# A nanobody against a HicB family antitoxin

The binder covers a surface of the target where strands and loops lie beside a helical stretch, mixing aromatic, aliphatic and charged side chains. The target is a HicB family antitoxin from a type II toxin-antitoxin system of Vampirovibrio sp., and the binder is a nanobody. All structures and outcomes here are computed, and none is measured.

Target sequence: MSNSNEKNLEYYLALPWSFSIEKKNDAGEYYFARVNELKCFTHGQTADEAMKNIMEALQLHIEASIEDGTPIQEPPKPEEFKGQIAYRTKPEKHYQIAKEANRRNISINKLIDQAVDSVISA

Starting nanobody: QVQLVESGGGLVQAGGSLRLSCAASGFTISRKIAAWYRQAPGKEREWVAAIYHVKNVTKYADSVKGRFTISRDNAKNTVYLQMNSLKPEDTAVYYCYVPEEDSYWGQGTQVTVSA

Predicted structure:
Amino acid sequence: MSNSNEKNLEYYLALPWSFSIEKKNDAGEYYFARVNELKCFTHGQTADEAMKNIMEALQLHIEASIEDGTPIQEPPKPEEFKGQIAYRTKPEKHYQIAKEANRRNISINKLIDQAVDSVISA
Amino acid sequence: QVQLVESGGGLVQAGGSLRLSCAASGFTISRKIAAWYRQAPGKEREWVAAIYHVKNVTKYADSVKGRFTISRDNAKNTVYLQMNSLKPEDTAVYYCYVPEEDSYWGQGTQVTVSA
Repeated sequence: MSNSNEKNLEYYLALPWSFSIEKKNDAGEYYFARVNELKCFTHGQTADEAMKNIMEALQLHIEASIEDGTPIQEPPKPEEFKGQIAYRTKPEKHYQIAKEANRRNISINKLIDQAVDSVISA
Repeated sequence: QVQLVESGGGLVQAGGSLRLSCAASGFTISRKIAAWYRQAPGKEREWVAAIYHVKNVTKYADSVKGRFTISRDNAKNTVYLQMNSLKPEDTAVYYCYVPEEDSYWGQGTQVTVSA
């Protein structure tokens, strides 16, 4: 699919990019920022500055990539996930999982969901 | 082993010029954001200038805009800070910084501007 107007700057800026901002103290106080899906990093003297700077860095990255034809890796979108996860474990643990699910009168999937919720929602 | 090494600091009279260098080893500075910070005695480290990872976009603190120029030489793996029309308030230790997964700082180079 090669269409001259399909994926422009506006398209990429609207994608669900994930950002991280971290306060650092290793060389005085400053903030480190990154676009998690890209090797795109910056800094700031405040969290607000770091956030503004990482948005600018992302925009420049996208603009340059479009101009020179470099592929831009897109962040994963929720609709790309079907909820199917392949989990491989030892037979002993599989038995214990099945036994616990039965004891609670729930499915193995539901037991695993409950266990994962505490990690994801923390 | 990743290193940033600053050089080019010294003593200069007000109105003078200096060029700072930040030589990188163990990684390539092309396509990375690089910045200069400075720290005067008893003050917090403050941002001075940055050069962006693409398009040679540069940014400057208001206090140095028009007097300082940041640049990059990819062949020498080095970032520069050209400082013109220096003032006593520019006196500080100047640090090179490259934000990365392990963020890299140089050791600093002293700039002293006498009245």

Numbering runs sequentially along each chain and follows no antibody scheme. Every replacement is in the nanobody, and each variant is made from and compared with the working design, the best so far.

## 1. Position 33

Q: What does I33Q in CDR1 do?

A: The variant is predicted to bind more tightly. Isoleucine only rests against the target's T42. Glutamine keeps that contact and adds hydrogen bonds to the target's T42, H43 and F41 backbone. Its amide can both donate and accept hydrogen bonds, which probably suits this polar stretch of strand. Q33 enters the working design.

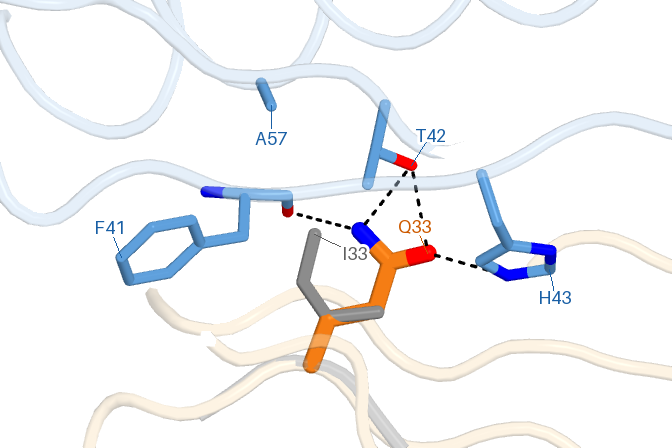
I33Q near the target's F41, T42 and H43, with the old side chain gray, the new one orange and target residues blue. Only one of the repeated predictions is pictured each time, with dashes for its possible hydrogen bonds; the discussion ignores those that don't recur across predictions.

## 2. Positions 35, 52 and 99

Q: How does A35L in CDR1 fare with Y52K in CDR2 and P99Y in CDR3?

A: Predicted affinity falls sharply, and the variant cannot be placed reliably. In the working design, A35 grazes the target's H43, Y52 hydrogen-bonds to its E56, and P99 sits against its F32, F41, T42 and H43. Crowding or the loss of the Y52 ring could be responsible. All are dropped.

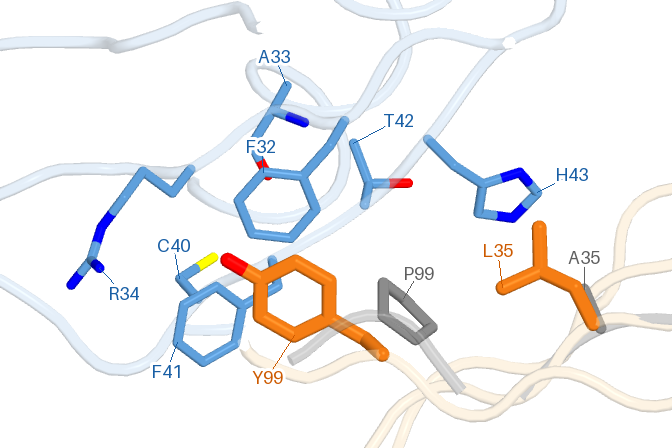
P99Y and A35L near the target's F32, F41 and H43, with the variant laid onto the earlier design's pose.

## 3. Positions 99 and 103

Q: What follows from P99L and S103T in CDR3?

A: The modelled interaction gets much weaker. Leucine keeps proline's contacts except the target's H43. Threonine hydrogen-bonds to the target's D26 and Y30, where serine only brushed Y30. However, the nanobody's framework residues R45 and W47 lose backbone hydrogen bonds to the target's Q45, suggesting a shift that outweighs local gains. Neither replacement is kept.

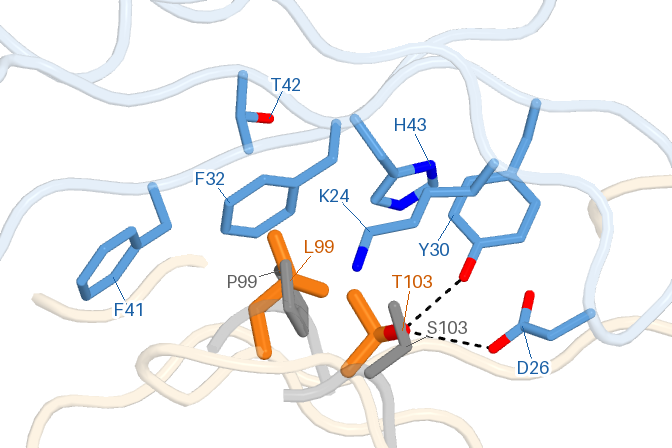
P99L and S103T near the target's D26, Y30, F32 and F41.

## 4. Positions 50, 59 and 101

Q: What happens with A50F and K59R in CDR2 plus E101N in CDR3?

A: Together they are predicted to stabilize the complex. Alanine hardly reaches the target's H43, whereas phenylalanine lies against both H43 and N53, plausibly filling a gap. Arginine preserves lysine's salt bridge to the target's E56. Asparagine turns a salt bridge with the target's R34 into a hydrogen bond. The credit cannot be divided, and all three join the working design.

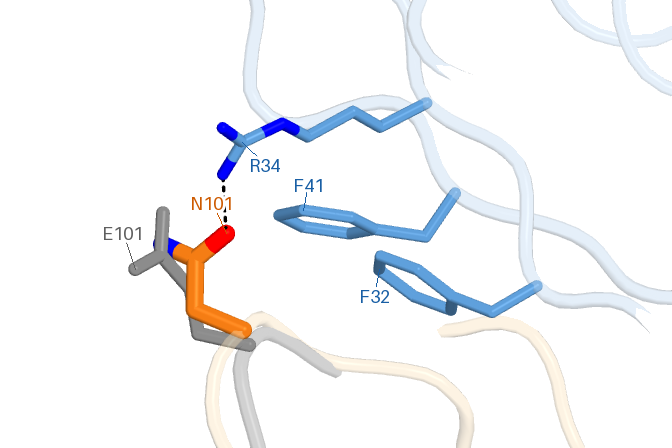
E101N beside the target's F32, R34 and F41.

## 5. Positions 50 and 97

Q: How do F50L in CDR2 and Y97R in CDR3 affect the complex?

A: They are expected to reduce affinity greatly, and no dependable binding arrangement emerges. Both remove rings that touch the target's H43, with Y97 also meeting its Y30. Leucine and arginine may match these flat side chains less well. The working design stands.

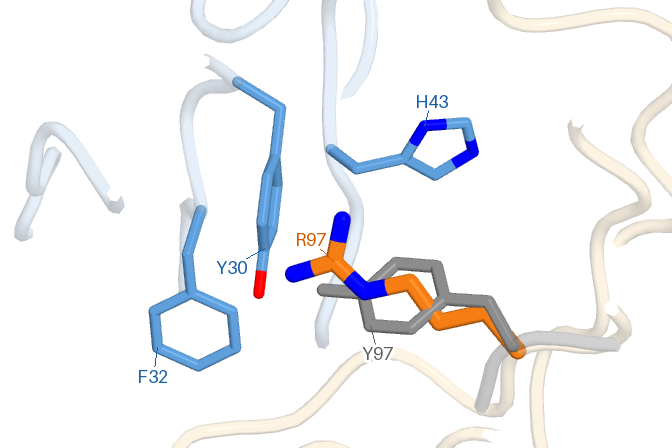
Y97R near the target's Y30, F32 and H43, with the variant laid onto the earlier design's pose.

## 6. Positions 97 and 100

Q: What comes of Y97K and E100F in CDR3?

A: The variant is predicted to bind far more weakly, and its position on the target is uncertain. Lysine puts a flexible, charged chain where tyrosine met the target's Y30 and H43. Phenylalanine replaces a glutamate lying against the target's F41. The lost tyrosine is a plausible cause, but it is not isolated. Both are discarded.

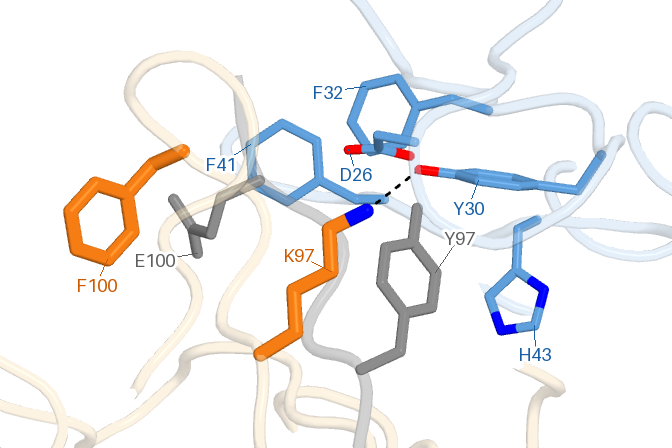
Y97K and E100F near the target's Y30, F41 and H43.

## 7. Positions 50, 52 and 97

Q: What is the effect of F50Y and Y52W in CDR2 with Y97P in CDR3?

A: Predicted affinity drops steeply, with no trustworthy model of the complex. The CDR2 replacements enlarge rings already touching the target's N53 and E56, respectively, and may crowd the helix. Proline removes the ring that met the target's Y30 and could distort the nanobody's backbone. None is retained.

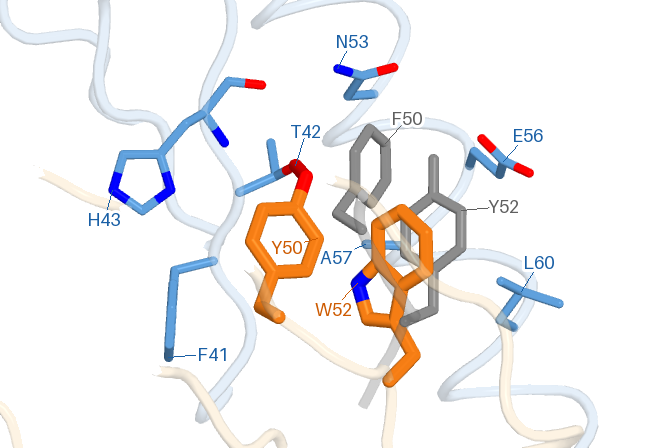
Y52W and F50Y near the target's H43, N53, E56 and L60.

## 8. Positions 33 and 99

Q: What do Q33S in CDR1 and P99M in CDR3 bring?

A: They are predicted to destabilize the complex substantially. The shorter serine keeps the hydrogen bond to the target's F41 backbone but loses those to T42 and H43. Methionine retains proline's contacts and adds the target's H43, yet the nanobody's W47 separates from the target's Q45. Either replacement might unsettle the fit, and neither stays.

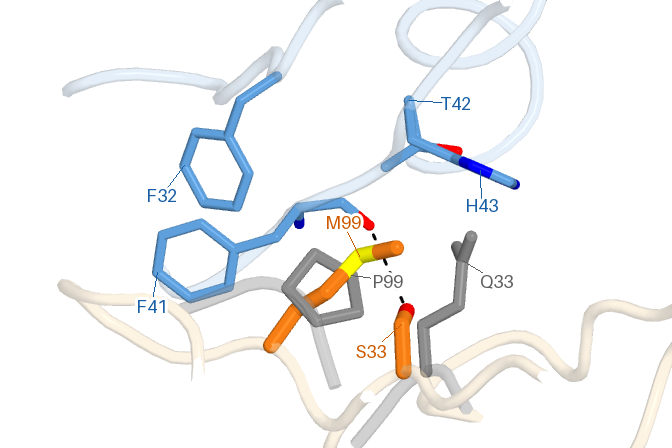
P99M and Q33S beside the target's F32, F41, T42 and H43.

## 9. Position 99

Q: What does P99L in CDR3 do alone?

A: The modelled interaction becomes much weaker. Leucine still touches the target's F32 and F41 but loses T42. Elsewhere, the nanobody's A35 leaves the target's H43, its E100 leaves F41, and its W47 loses the backbone hydrogen bond to Q45. Such scattered losses suggest that proline's compact, rigid ring helps seat the whole binder. P99 remains.

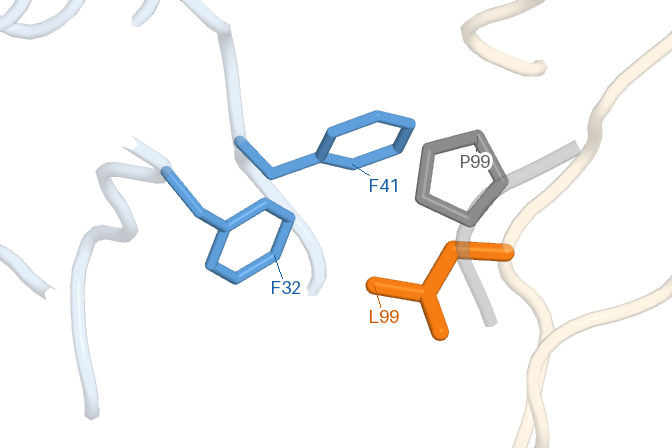
P99L beside the target's F32 and F41, with the old binder laid onto the new pose.

## 10. Positions 35 and 55

Q: How does the design respond to A35Q in CDR1 and K55F in CDR2?

A: Predicted affinity falls a long way, and the binding mode is unresolved. Glutamine needs more room than the alanine touching the target's H43. Phenylalanine cannot reproduce lysine's salt bridge to the target's E67. Either could explain the result, and both are set aside.

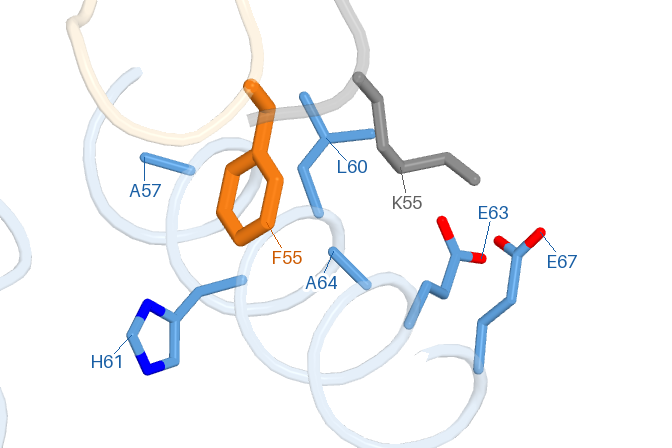
K55F near the target's L60, E63, A64 and E67.

## 11. Position 52

Q: What happens with Y52H in CDR2?

A: This variant is predicted to bind much more weakly and finds no convincing placement. Tyrosine lies along the target's E56, A57 and L60 while hydrogen-bonding to E56. The shorter, more polar histidine probably cannot provide both that coverage and that reach. Y52 stays.

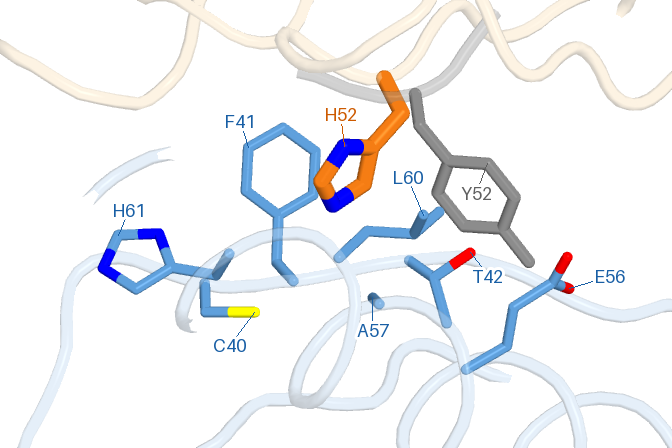
Y52H near the target's E56, A57 and L60.

## 12. Positions 100 and 101

Q: What results from E100W and N101E in CDR3?

A: The pair is expected to enhance affinity. Glutamate 100 touches only the target's F41, while tryptophan spans F41 and K39. Position 101 regains its original glutamate, trading asparagine's hydrogen bond to the target's R34 for a salt bridge with K39. The nanobody's S103 also gains a hydrogen bond to the target's Y30. A broad ring beside an acid seems to suit this aromatic, basic patch, and both are carried forward.

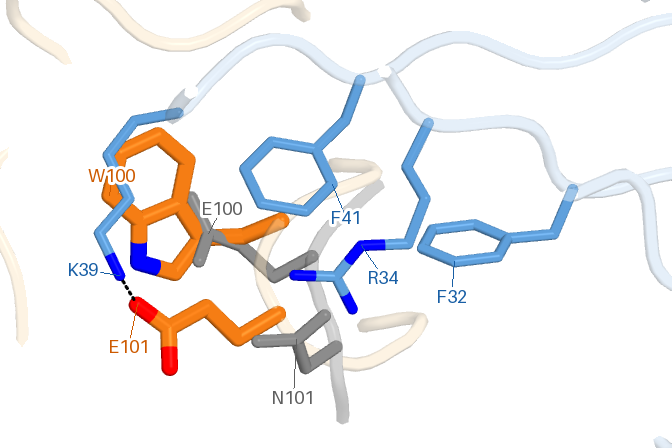
N101E and E100W beside the target's R34, K39 and F41.

## 13. Positions 53 and 59

Q: How do H53R and R59L in CDR2 fare?

A: They are predicted to destabilize the complex severely, leaving its geometry in doubt. Histidine fits against the target's A57 and hydrogen-bonds to its H61, a spot where arginine may be too long. Leucine cannot keep the salt bridge to the target's E56. The working design is unchanged.

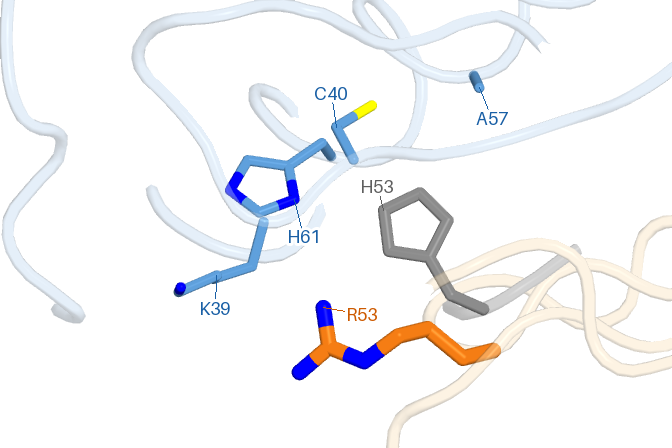
H53R near the target's A57 and H61, with the variant laid onto the earlier design's pose.

## 14. Positions 52 and 55

Q: What do Y52D and K55Y in CDR2 do?

A: The modelled interaction gets far weaker, and no reliable complex is found. Aspartate removes the ring and brings negative charge toward the target's E56, while tyrosine gives up lysine's pairing with its E67. Both plausibly suit this acidic helix poorly, and neither is adopted.

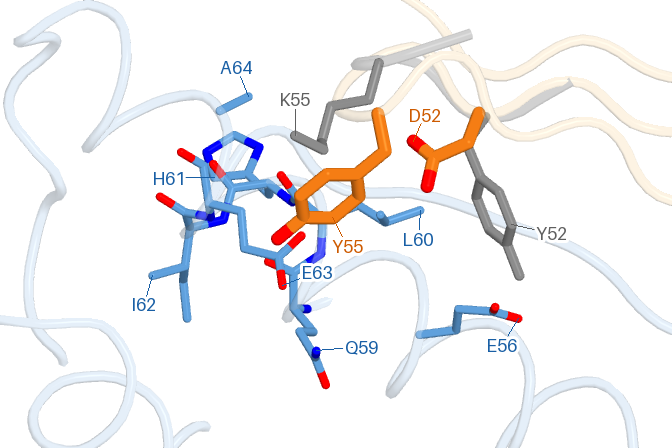
K55Y and Y52D near the target's E56, L60 and E63, with the variant laid onto the earlier design's pose.

## 15. Positions 33 and 100

Q: What is the outcome of Q33I in CDR1 with W100G in CDR3?

A: Predicted affinity falls. Isoleucine keeps contact with the target's T42 but forfeits glutamine's hydrogen bonds, reversing the change in variant 1. Glycine only skims the target's F32 and F41, where tryptophan covered K39 and F41. A new salt bridge from the nanobody's E101 to the target's R34 apparently does not compensate. Q33 and W100 remain.

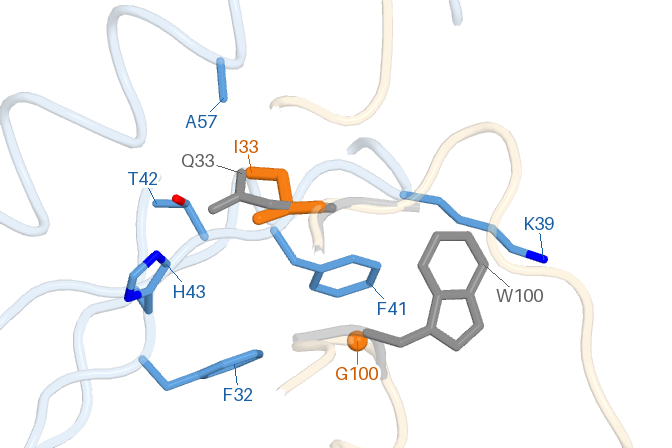
Q33I and W100G near the target's K39, F41, T42 and H43.

## 16. Positions 52, 97 and 99

Q: How does Y52M in CDR2 combine with Y97R and P99L in CDR3?

A: The combination is expected to reduce affinity markedly. Methionine keeps tyrosine's helix contacts without the hydrogen bond to the target's E56. Arginine hydrogen-bonds to the target's Y30 but leaves H43, and leucine exchanges the target's F41 for H43. Backbone hydrogen bonds to the target's Q45 disappear again, as with P99L alone. All are dropped.

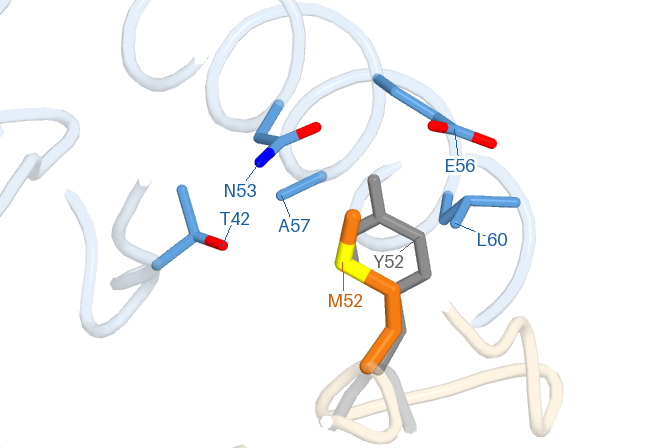
Y52M beside the target's E56, A57 and L60.

## 17. Position 53

Q: What follows from H53I in CDR2?

A: The variant is predicted to bind far more weakly. Histidine touches the target's A57 and hydrogen-bonds to its H61, while isoleucine holds no lasting contact. The nanobody's W47 also loses the target's H43 and E49. A compact polar ring appears to help anchor this loop, and H53 is retained.

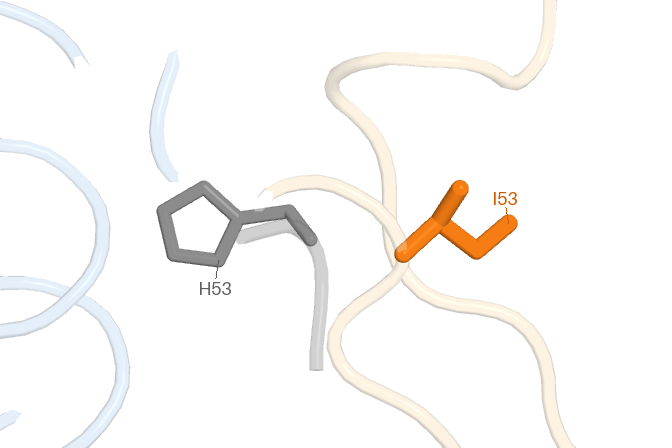
H53I with the old binder laid onto the new pose and no target residue close enough to be drawn.

## 18. Position 55

Q: What does K55E in CDR2 change?

A: The modelled interaction gets weaker. Lysine lies along the target's L60, E63 and A64 and forms a salt bridge with E67. Glutamate makes no persistent contact, probably because the target's acids repel it. K55 stays.

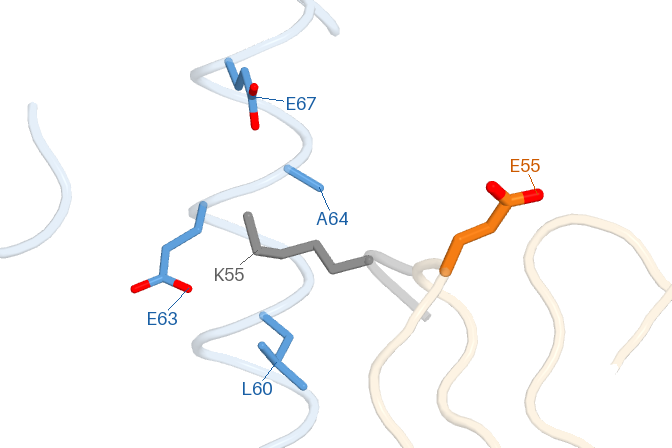
K55E near the target's L60, E63, A64 and E67.

## 19. Positions 50, 52 and 57

Q: What comes of F50G, Y52L and V57F in CDR2?

A: Predicted affinity drops sharply. Glycine gives up the target's H43 and N53, and leucine only brushes its E56 and L60, without tyrosine's hydrogen bond. Phenylalanine merely preserves valine's contact with the target's L60. The nanobody's Q33 also loses hydrogen bonds, suggesting that the rings at 50 and 52 support their neighbors. None is kept.

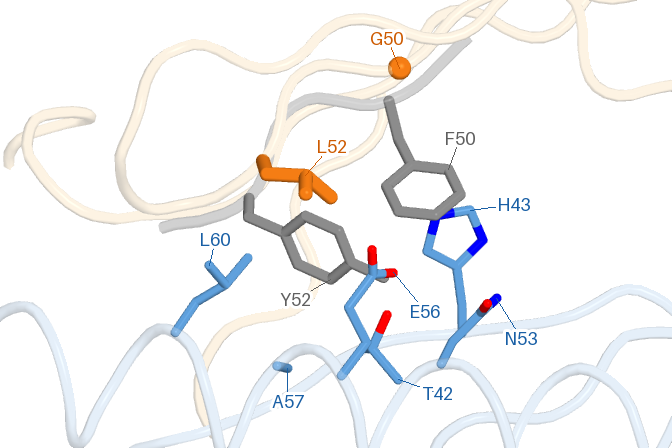
Y52L and F50G near the target's H43, N53, E56 and L60.

## What this target wants from a binder

The best design overall is variant 12, which differs from the start by I33Q, A50F, K59R and E100W. It is predicted to bind far more tightly than the start, and its interface is modelled with confidence.

Final nanobody: QVQLVESGGGLVQAGGSLRLSCAASGFTISRKQAAWYRQAPGKEREWVAFIYHVKNVTRYADSVKGRFTISRDNAKNTVYLQMNSLKPEDTAVYYCYVPWEDSYWGQGTQVTVSA

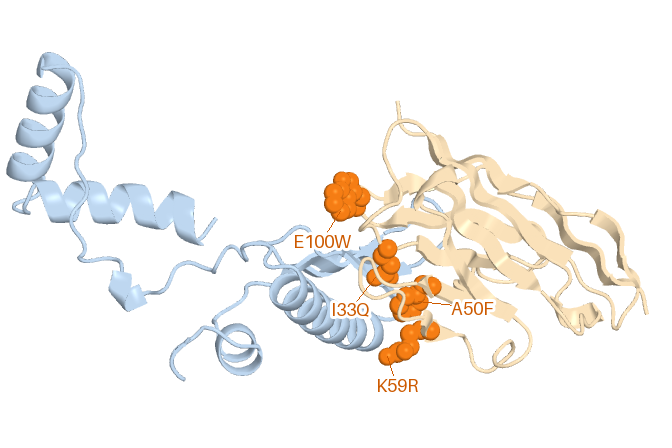
The final complex, with the target pale blue, the binder pale orange and side chains that differ from the start as orange spheres.

Along the target's F41 to H43 strand, the predictions favor a hydrogen-bonding glutamine at nanobody position 33 and a compact proline at 99. Against the target's helix, they favor tyrosine at 52 for E56 and L60, histidine at 53 for H61, and lysine at 55 for E67. Each of these preferences is supported by a single replacement.

Combined replacements give less certain support to other nanobody positions: a small residue at 35, aromatic rings at 50 and 97 around the target's H43, a positive charge at 59 for its E56, and W100 with E101 over its K39 and F41.

The predictions disfavor acids facing the acidic helix, larger side chains in place of P99, and the loss of hydrogen bonding at 33, 52 or 53. They also favor preserving the framework's backbone hydrogen bonds to the target's Q45, whose loss repeatedly accompanies weaker predicted binding even when new contacts appear elsewhere.